Minibinder design against a SAWADEE domain-containing protein

The target is a SAWADEE domain-containing protein from the Pentapetalae group of flowering plants, and the sequence used may be just one domain of it.

Target sequence: MEAKSSRDSSWYDVGSFLNHRVTANGEFEARVRFTGFDRSHDEWINVKSSIRERSIPLVESECHLIEVGDLVLCYRKIGDSELYYDAHIVQIERKLHDIQGCKCSFQVLYDHDNDEETVVLSKLCRRSQ

Starting minibinder, 88 residues: MSSRRERLREKFEEVLILLNRAKDRVESSEERNERLISFMIAVLRFVENGGEGVKRVPLLDGRYRIARNDEEAERDIEEVRRYVERLL

Structure prediction before any mutation:
């Protein structure tokens, strides 16, 4: 499982679920311990919107699975941090693959801040369906 | 199929209400509580995703089941209901 932190809108691996609650609106929330973080980073997280099956890193042979309009999880470097954000594919420049791998370019639009970036396949994870 | 899925969602919500009422009676074992929460999350995600594909679902006894259809999900929901009802 992965969960979206309210601190930075980035997705992190769930280490364990510590507790549960039901909000006044009937929404199911879980208390999450993130993998590699201590209790000071524990959060209450909405299950339906912000907890999901772990995204799957794409390999070269899966390049064709990504299409314009798809939701992906995209690696974004911010300083020394390795952060993964939801983004939608807005444009693809497809190229023949060679011995070094996929040469396609993917333009993504990040959901949380509407920023755009052109990335290579190795920055993308596909949603588990 | 969609009406069965809707009934399944309703059963899930009923169990969630019962679990919330029994919250103070759930034993303090972190391992057991984590298994229960993980199970409820896996079932919710399976129901919300239309029940398609093969998914690994954690069980209350620490084993895993491969969820293949709504019938198996319904059995899992009923297992949790029985557990929660023993706490009430």
């Amino acid at each position: 499982m992965e969960a979206k932190s309210s601190r930075d809108s980035s997705w992190y691996d769930v280490g364990s679920f510590l507790n549960h609650r039901v909000t006044a609106n009937g929404e199911f929330e879980a208390r999450v311990r993130f993998t590699g973080f201590d209790r000071s980073h524990d959060e209450w997280i909405n299950v339906k919107s912000s907890i999901r099956e772990r995204s799957i890193p794409l390999v070269e042979s899966e390049c064709h699975l990504i299409e314009v309009g798809d939701l992906v999880l995209c690696y974004r470097k911010i300083g020394d941090s390795e952060l993964y954000y939801d983004a939608h594919i807005v444009q693809i420049e497809r190229k023949l693959h060679d011995i070094q791998g996929c040469k396609c370019s993917f333009q993504v639009l990040y959901d949380h801040d509407n920023d755009e970036e052109t990335v290579v396949l190795s920055k993308l994870c596909r949603r588990s369906q | 199929m969609s009406s069965r899925r809707e009934r399944l969602r309703e059963k899930f919500e009923e169990v969630l209400i019962l679990l919330n009422r029994a919250k103070d009676r759930v034993e303090s074992s972190e391992e057991r509580n984590e298994r229960l929460i993980s199970f409820m999350i896996a079932v919710l995600r399976f129901v919300e995703n239309g029940g398609e594909g093969v998914k690994r679902v954690p069980l209350l006894d620490g084993r895993y089941r491969i969820a293949r259809n709504d019938e198996e999900a319904e059995r899992d929901i009923e297992e949790v209901r029985r557990y929660v009802e023993r706490l009430l």

The site on the target includes the strand residues S16 to H20, V22 and F28, the helical residues V47 and K48, and the loop residues M1, I51, R52 and E53. The binder's first helix lies against target H20, V22 and F28, while its second reaches from the strands across to target V47 and K48. Every structure and every effect on binding described here is a computer prediction, with nothing measured. Each mutant is made from and compared with the current lead, the best design up to that point.

1. R45D, in the binder's second helix, is predicted to diminish binding. R45 hydrogen bonds to the backbone of target K48, whereas the mutant cannot be placed on the target with confidence. Aspartate is short, negatively charged and a poor helix former, any of which could count against it.

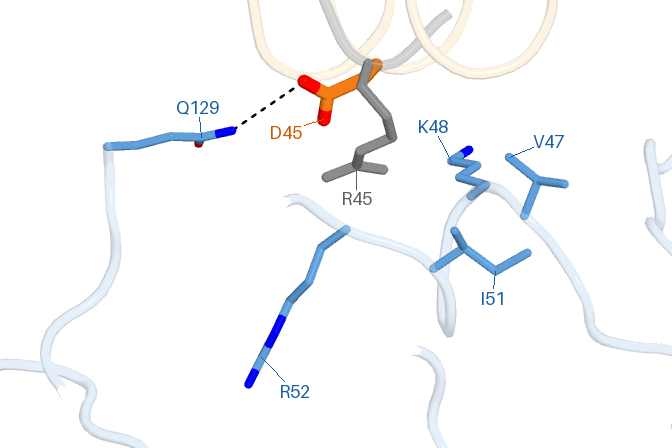
R45D beside target V47, K48, I51 and R52, with the old side chain in gray, the new one in orange and target residues in blue. The close-ups each come from a single predicted structure, whose polar contacts are dashed; a bond that most other predictions lack is treated as absent in the text.

2. N49R, a turn further along that helix, also diminishes predicted binding. N49 has no stable contact with the target, and the mutant has no reliable bound arrangement, so the contacts leave the loss unexplained. The starting design remains the current lead.

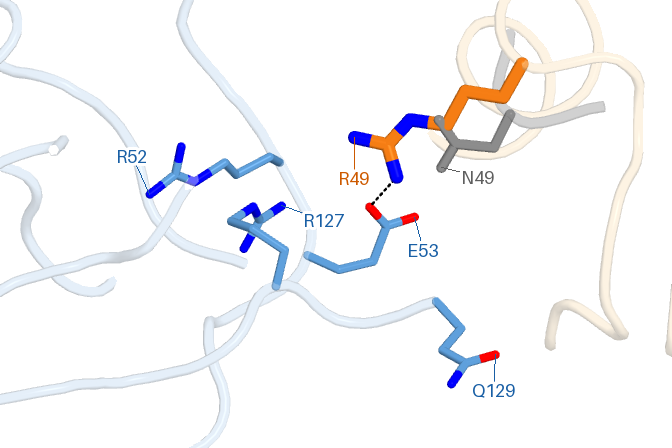
N49R with target R52, E53, R127 and Q129.

3. R45L is predicted to boost binding and becomes the current lead. The hydrogen bond from R45 to the backbone of target K48 gives way to glancing contacts with target M1, V47, K48, I51 and R52. Elsewhere, binder E34 gains a hydrogen bond to the backbone of target F17, and binder K55 loses its salt bridge with target E53. Leucine may suit both the helix and this partly nonpolar patch.

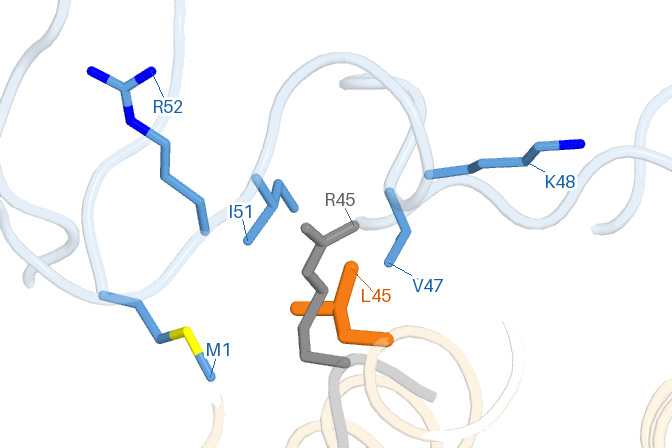
R45L among target M1, V47, K48, I51 and R52.

4. With L45I, predicted binding diminishes sharply. Leucine only brushes the target, yet its isomer leaves the binder without a dependable placement. Being nonpolar is evidently not enough here: isoleucine branches next to the backbone, which may fit the helix or the patch less well.

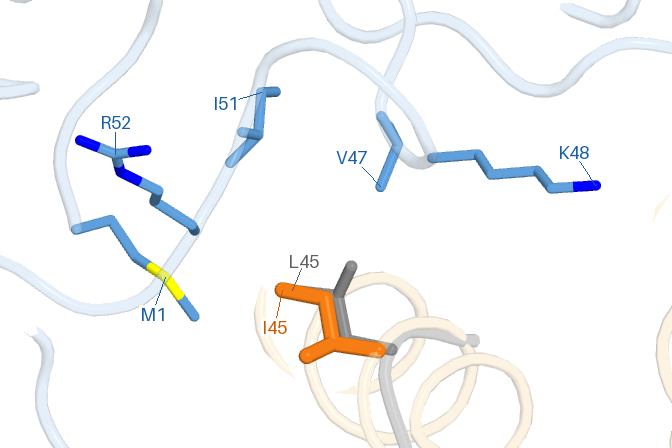
L45I among target M1, V47, K48, I51 and R52.

5. K23L/V47L is predicted to diminish binding greatly. In the current lead, K23 in the first helix rests against target H20, while the binder's own V47, in the second helix, makes no lasting target contact. How the mutant would sit is uncertain, and the loss cannot be assigned to either mutation.

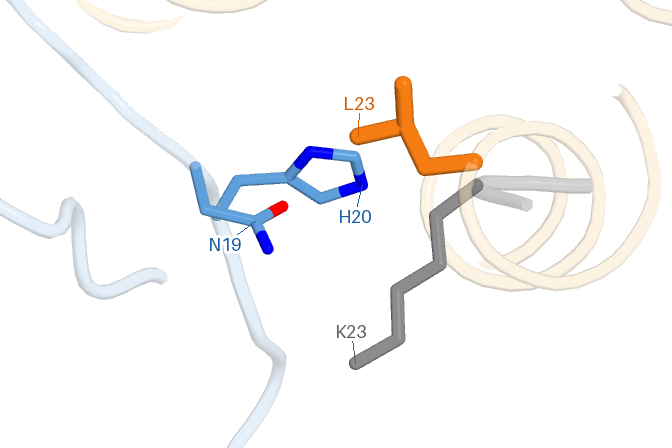
K23L near target N19 and H20, with the mutant laid onto the earlier design's pose.

6. A large drop in predicted binding follows L16W/M40I. Binder L16, in the first helix, lies against target V22 and F28, and M40 meets the same F28 from the second helix. No trustworthy complex emerges for the mutant. Bulky tryptophan or less flexible isoleucine could disturb this nonpolar cluster, but their effects are not separated.

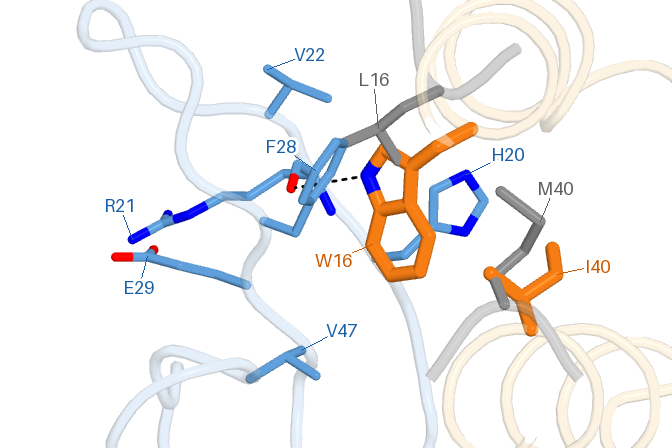
L16W/M40I with target H20, V22, F28 and neighbouring residues.

7. L16D is likewise expected to diminish binding severely. Leucine's packing against target V22 and F28 is replaced by no convincing binding mode. Burying a carboxylate against these nonpolar side chains would cost it its water with nothing in return. Together with the previous mutant, this tentatively suggests a preference for a medium-sized nonpolar residue.

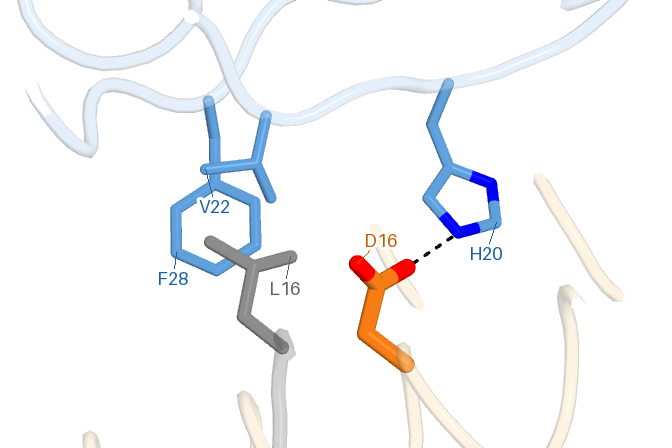
L16D facing target H20, V22 and F28.

8. E48A, in the second helix, strongly diminishes computed binding. Binder E48 lies along target K48 and forms a salt bridge with it; with alanine, the binder's position is unresolved. A methyl group offers neither the charge nor the reach of glutamate, so this pairing probably helps anchor the helix.

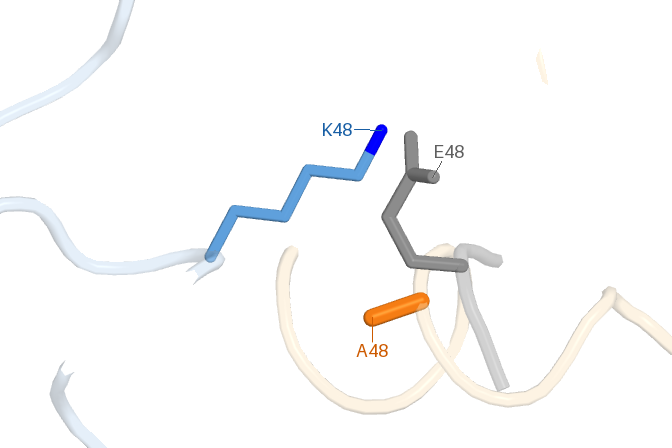
E48A opposite target K48.

9. I41M is predicted to diminish binding by a wide margin. From the second helix, I41 nestles among target F17, F28, V47 and I51, while the methionine mutant finds no well-defined seat. Both residues are nonpolar, so the pocket seems to prefer isoleucine's compact, branched shape to a longer, more flexible chain.

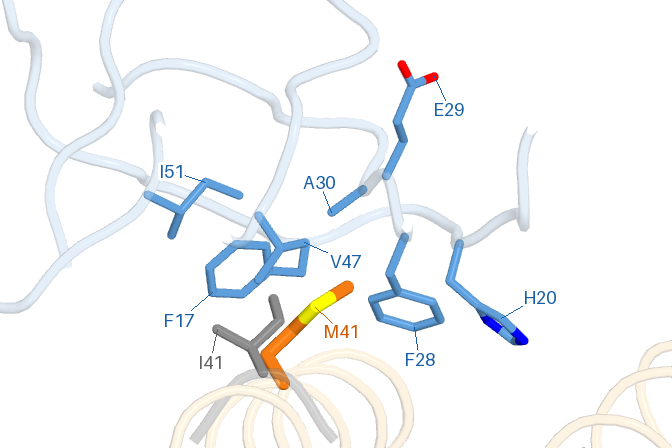
I41M with target F17, F28, V47, I51 and nearby residues.

10. R25E, in the first helix, is predicted to boost binding greatly and is carried forward with R45L. Neither arginine nor glutamate keeps a contact with the target, but binder K23 and E27 both gain hydrogen bonds to target N19. The benefit appears indirect, perhaps because reversing the charge changes how this stretch of helix settles against the strand.

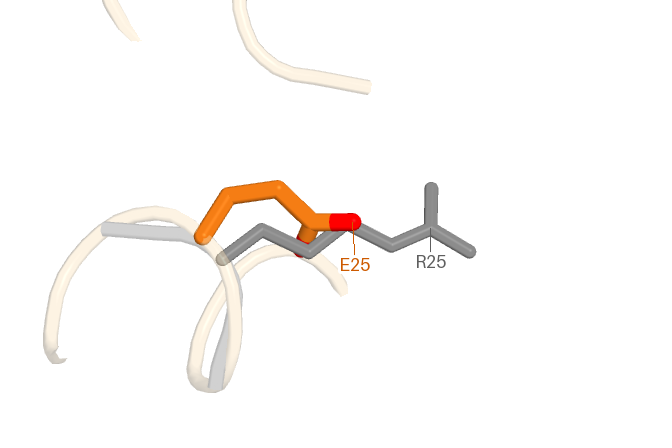
R25E, with no target residue close enough to be drawn.

11. For F12I, also in the first helix, predicted binding diminishes steeply. F12 presses against target F28, whereas I12 holds no steady contact. Binder R9 and E13 now meet F28, and L16 gains a backbone hydrogen bond with target H20. Meanwhile, binder K23 loses its packing and hydrogen bond with H20, and E27 loses its bond to target N19. The aromatic ring may be what keeps this helix in register.

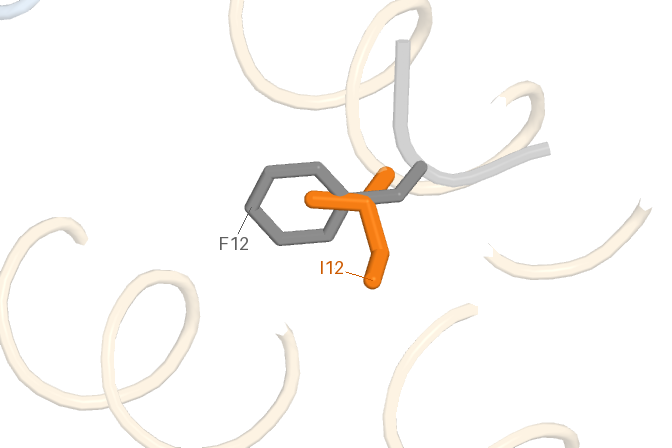
F12I, with the old binder laid onto the new pose and no target residue near enough to be drawn.

12. I37L, in the second helix, is expected to diminish binding. Both side chains touch target F17, N19 and H20, but in the mutant binder K23 loses its hydrogen bond to N19 and binder I41 loses contact with target I51. Moving the branch point may shift the binder enough to loosen other parts of the interface.

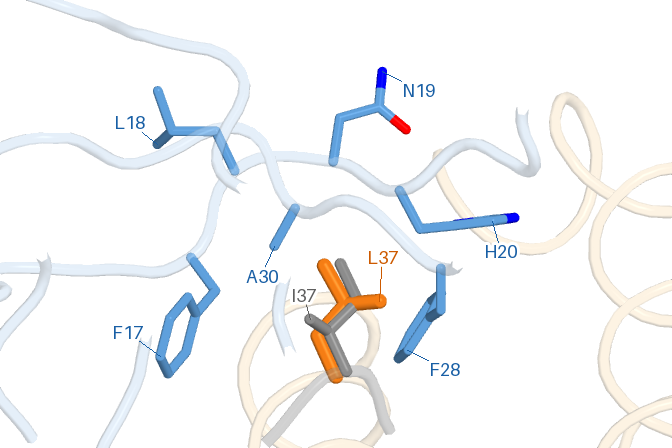
I37L with target F17, N19, H20 and surrounding residues.

13. E27N/E52D diminishes modelled binding. Binder E27 hydrogen bonds to target N19, which N27 only grazes. In a binder loop, E52 skims target S128 and Q129, and D52 skims just Q129. The bond from binder K23 to N19 and the packing of binder E34 against target F17 also disappear. Weaker bonding to N19 is a plausible cause, though neither mutation is tested alone.

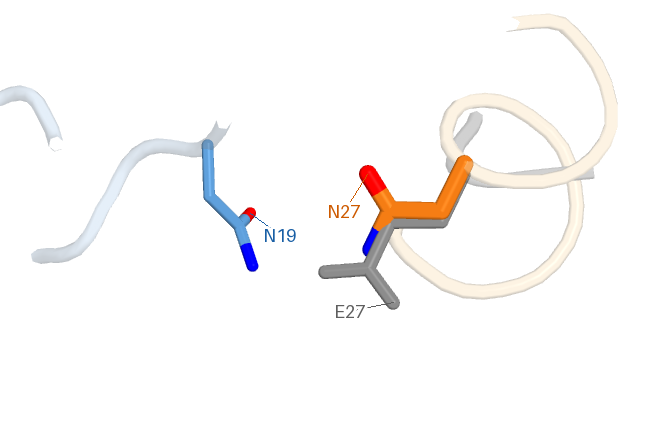
E27N next to target N19.

14. N33Y/N49R, both in the second helix, is predicted to boost binding and becomes the current lead. N33 hydrogen bonds to the backbone of target L18; Y33 instead lies against target N19 and H20 and hydrogen bonds to both, as well as to the H20 backbone. R49 bonds to the backbone of target K48, where N49 had no stable contact, while binder E27 loses its bond to N19. N49R alone diminishes predicted binding in the starting design, so any benefit it brings depends on context, possibly because R45 no longer occupies the K48 backbone. The gain can be credited only to the pair.

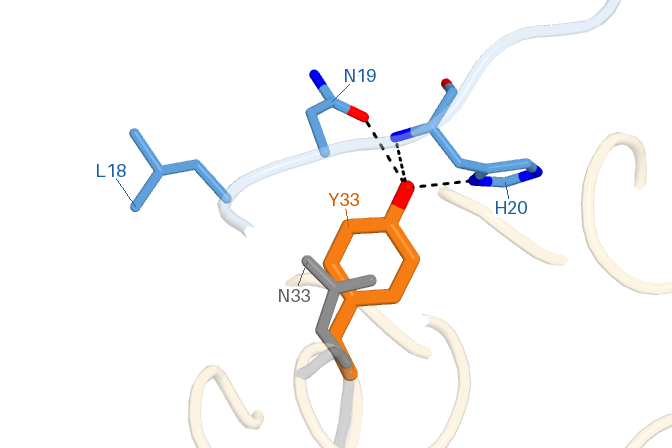
N33Y alongside target L18, N19 and H20.

15. A42K, in the second helix, is predicted to diminish binding sharply. Alanine has no persistent target contact, whereas lysine reaches target M1 and forms a salt bridge with target E53. However, binder I37 loses contact with target N19, L45 loses M1, and K55 loses its backbone hydrogen bond with E53. The long side chain seems to win its contacts at the expense of more useful ones.

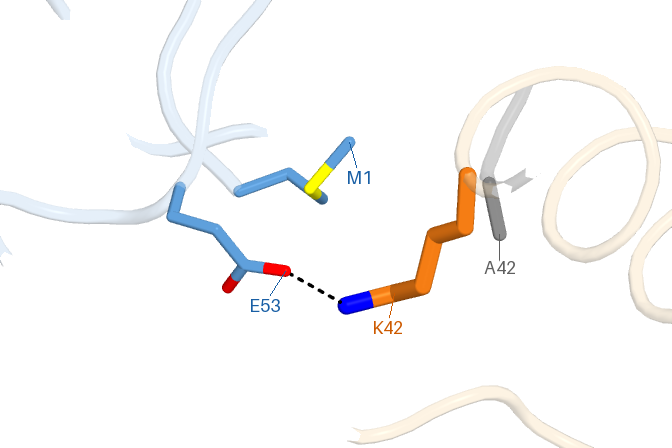
A42K with target M1 and E53.

16. Predicted binding diminishes with N20L, in the first helix. N20 only just reaches target H20, while leucine settles against H20 and V22, and binder L16 also gains contact with H20. The added packing does not account for the result, and the current lead stands.

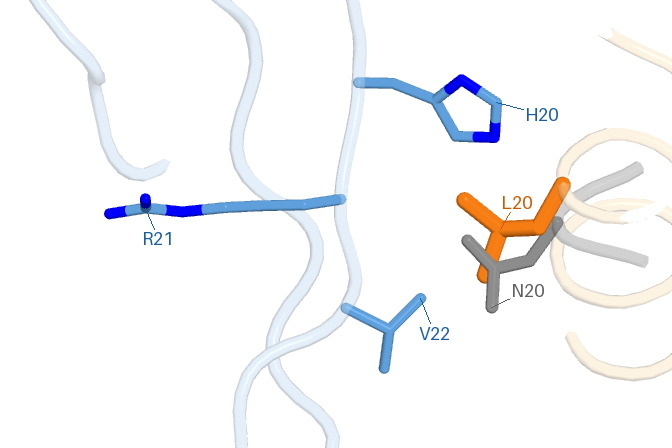
N20L near target H20, R21 and V22.

The best design overall is mutant 14, which carries R25E/N33Y/R45L/N49R and is predicted to bind far better than the starting design.

Final sequence: MSSRRERLREKFEEVLILLNRAKDEVESSEERYERLISFMIAVLLFVERGGEGVKRVPLLDGRYRIARNDEEAERDIEEVRRYVERLL

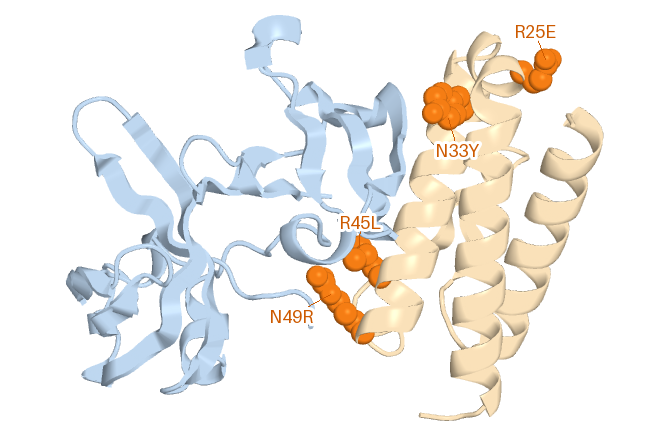
The whole final complex, with the target in pale blue, the binder in pale orange and the side chains that differ from the start as orange spheres.

The predictions favor a binder with a closely fitted nonpolar core over target F17, V22, F28, V47 and I51. That means an aromatic ring at binder position 12, leucine at 16, and isoleucine at 37 and 41. Binder M40 and L44 add packing against target F28, and leucine is the best residue tried at 45, near target M1.

Around this core, the predictions favor polar contacts at both ends. Binder K23 and Y33 engage target N19 and H20, and E34 bonds to the backbone of target F17. At the other end, glutamate at binder position 48 pairs with target K48, whose backbone takes a hydrogen bond from binder R49, although Y33 and R49 are supported only together. Glutamate is also preferred to arginine at binder position 25, which makes no steady contact itself.

The changes to avoid are aspartate at binder position 16 or 45, lysine at 42, leucine at 20 and alanine at 48. Even conservative nonpolar swaps at 12, 37, 41 and 45 diminish predicted binding, so the models favor keeping those side-chain shapes and judging any added contact by its effect on the whole interface.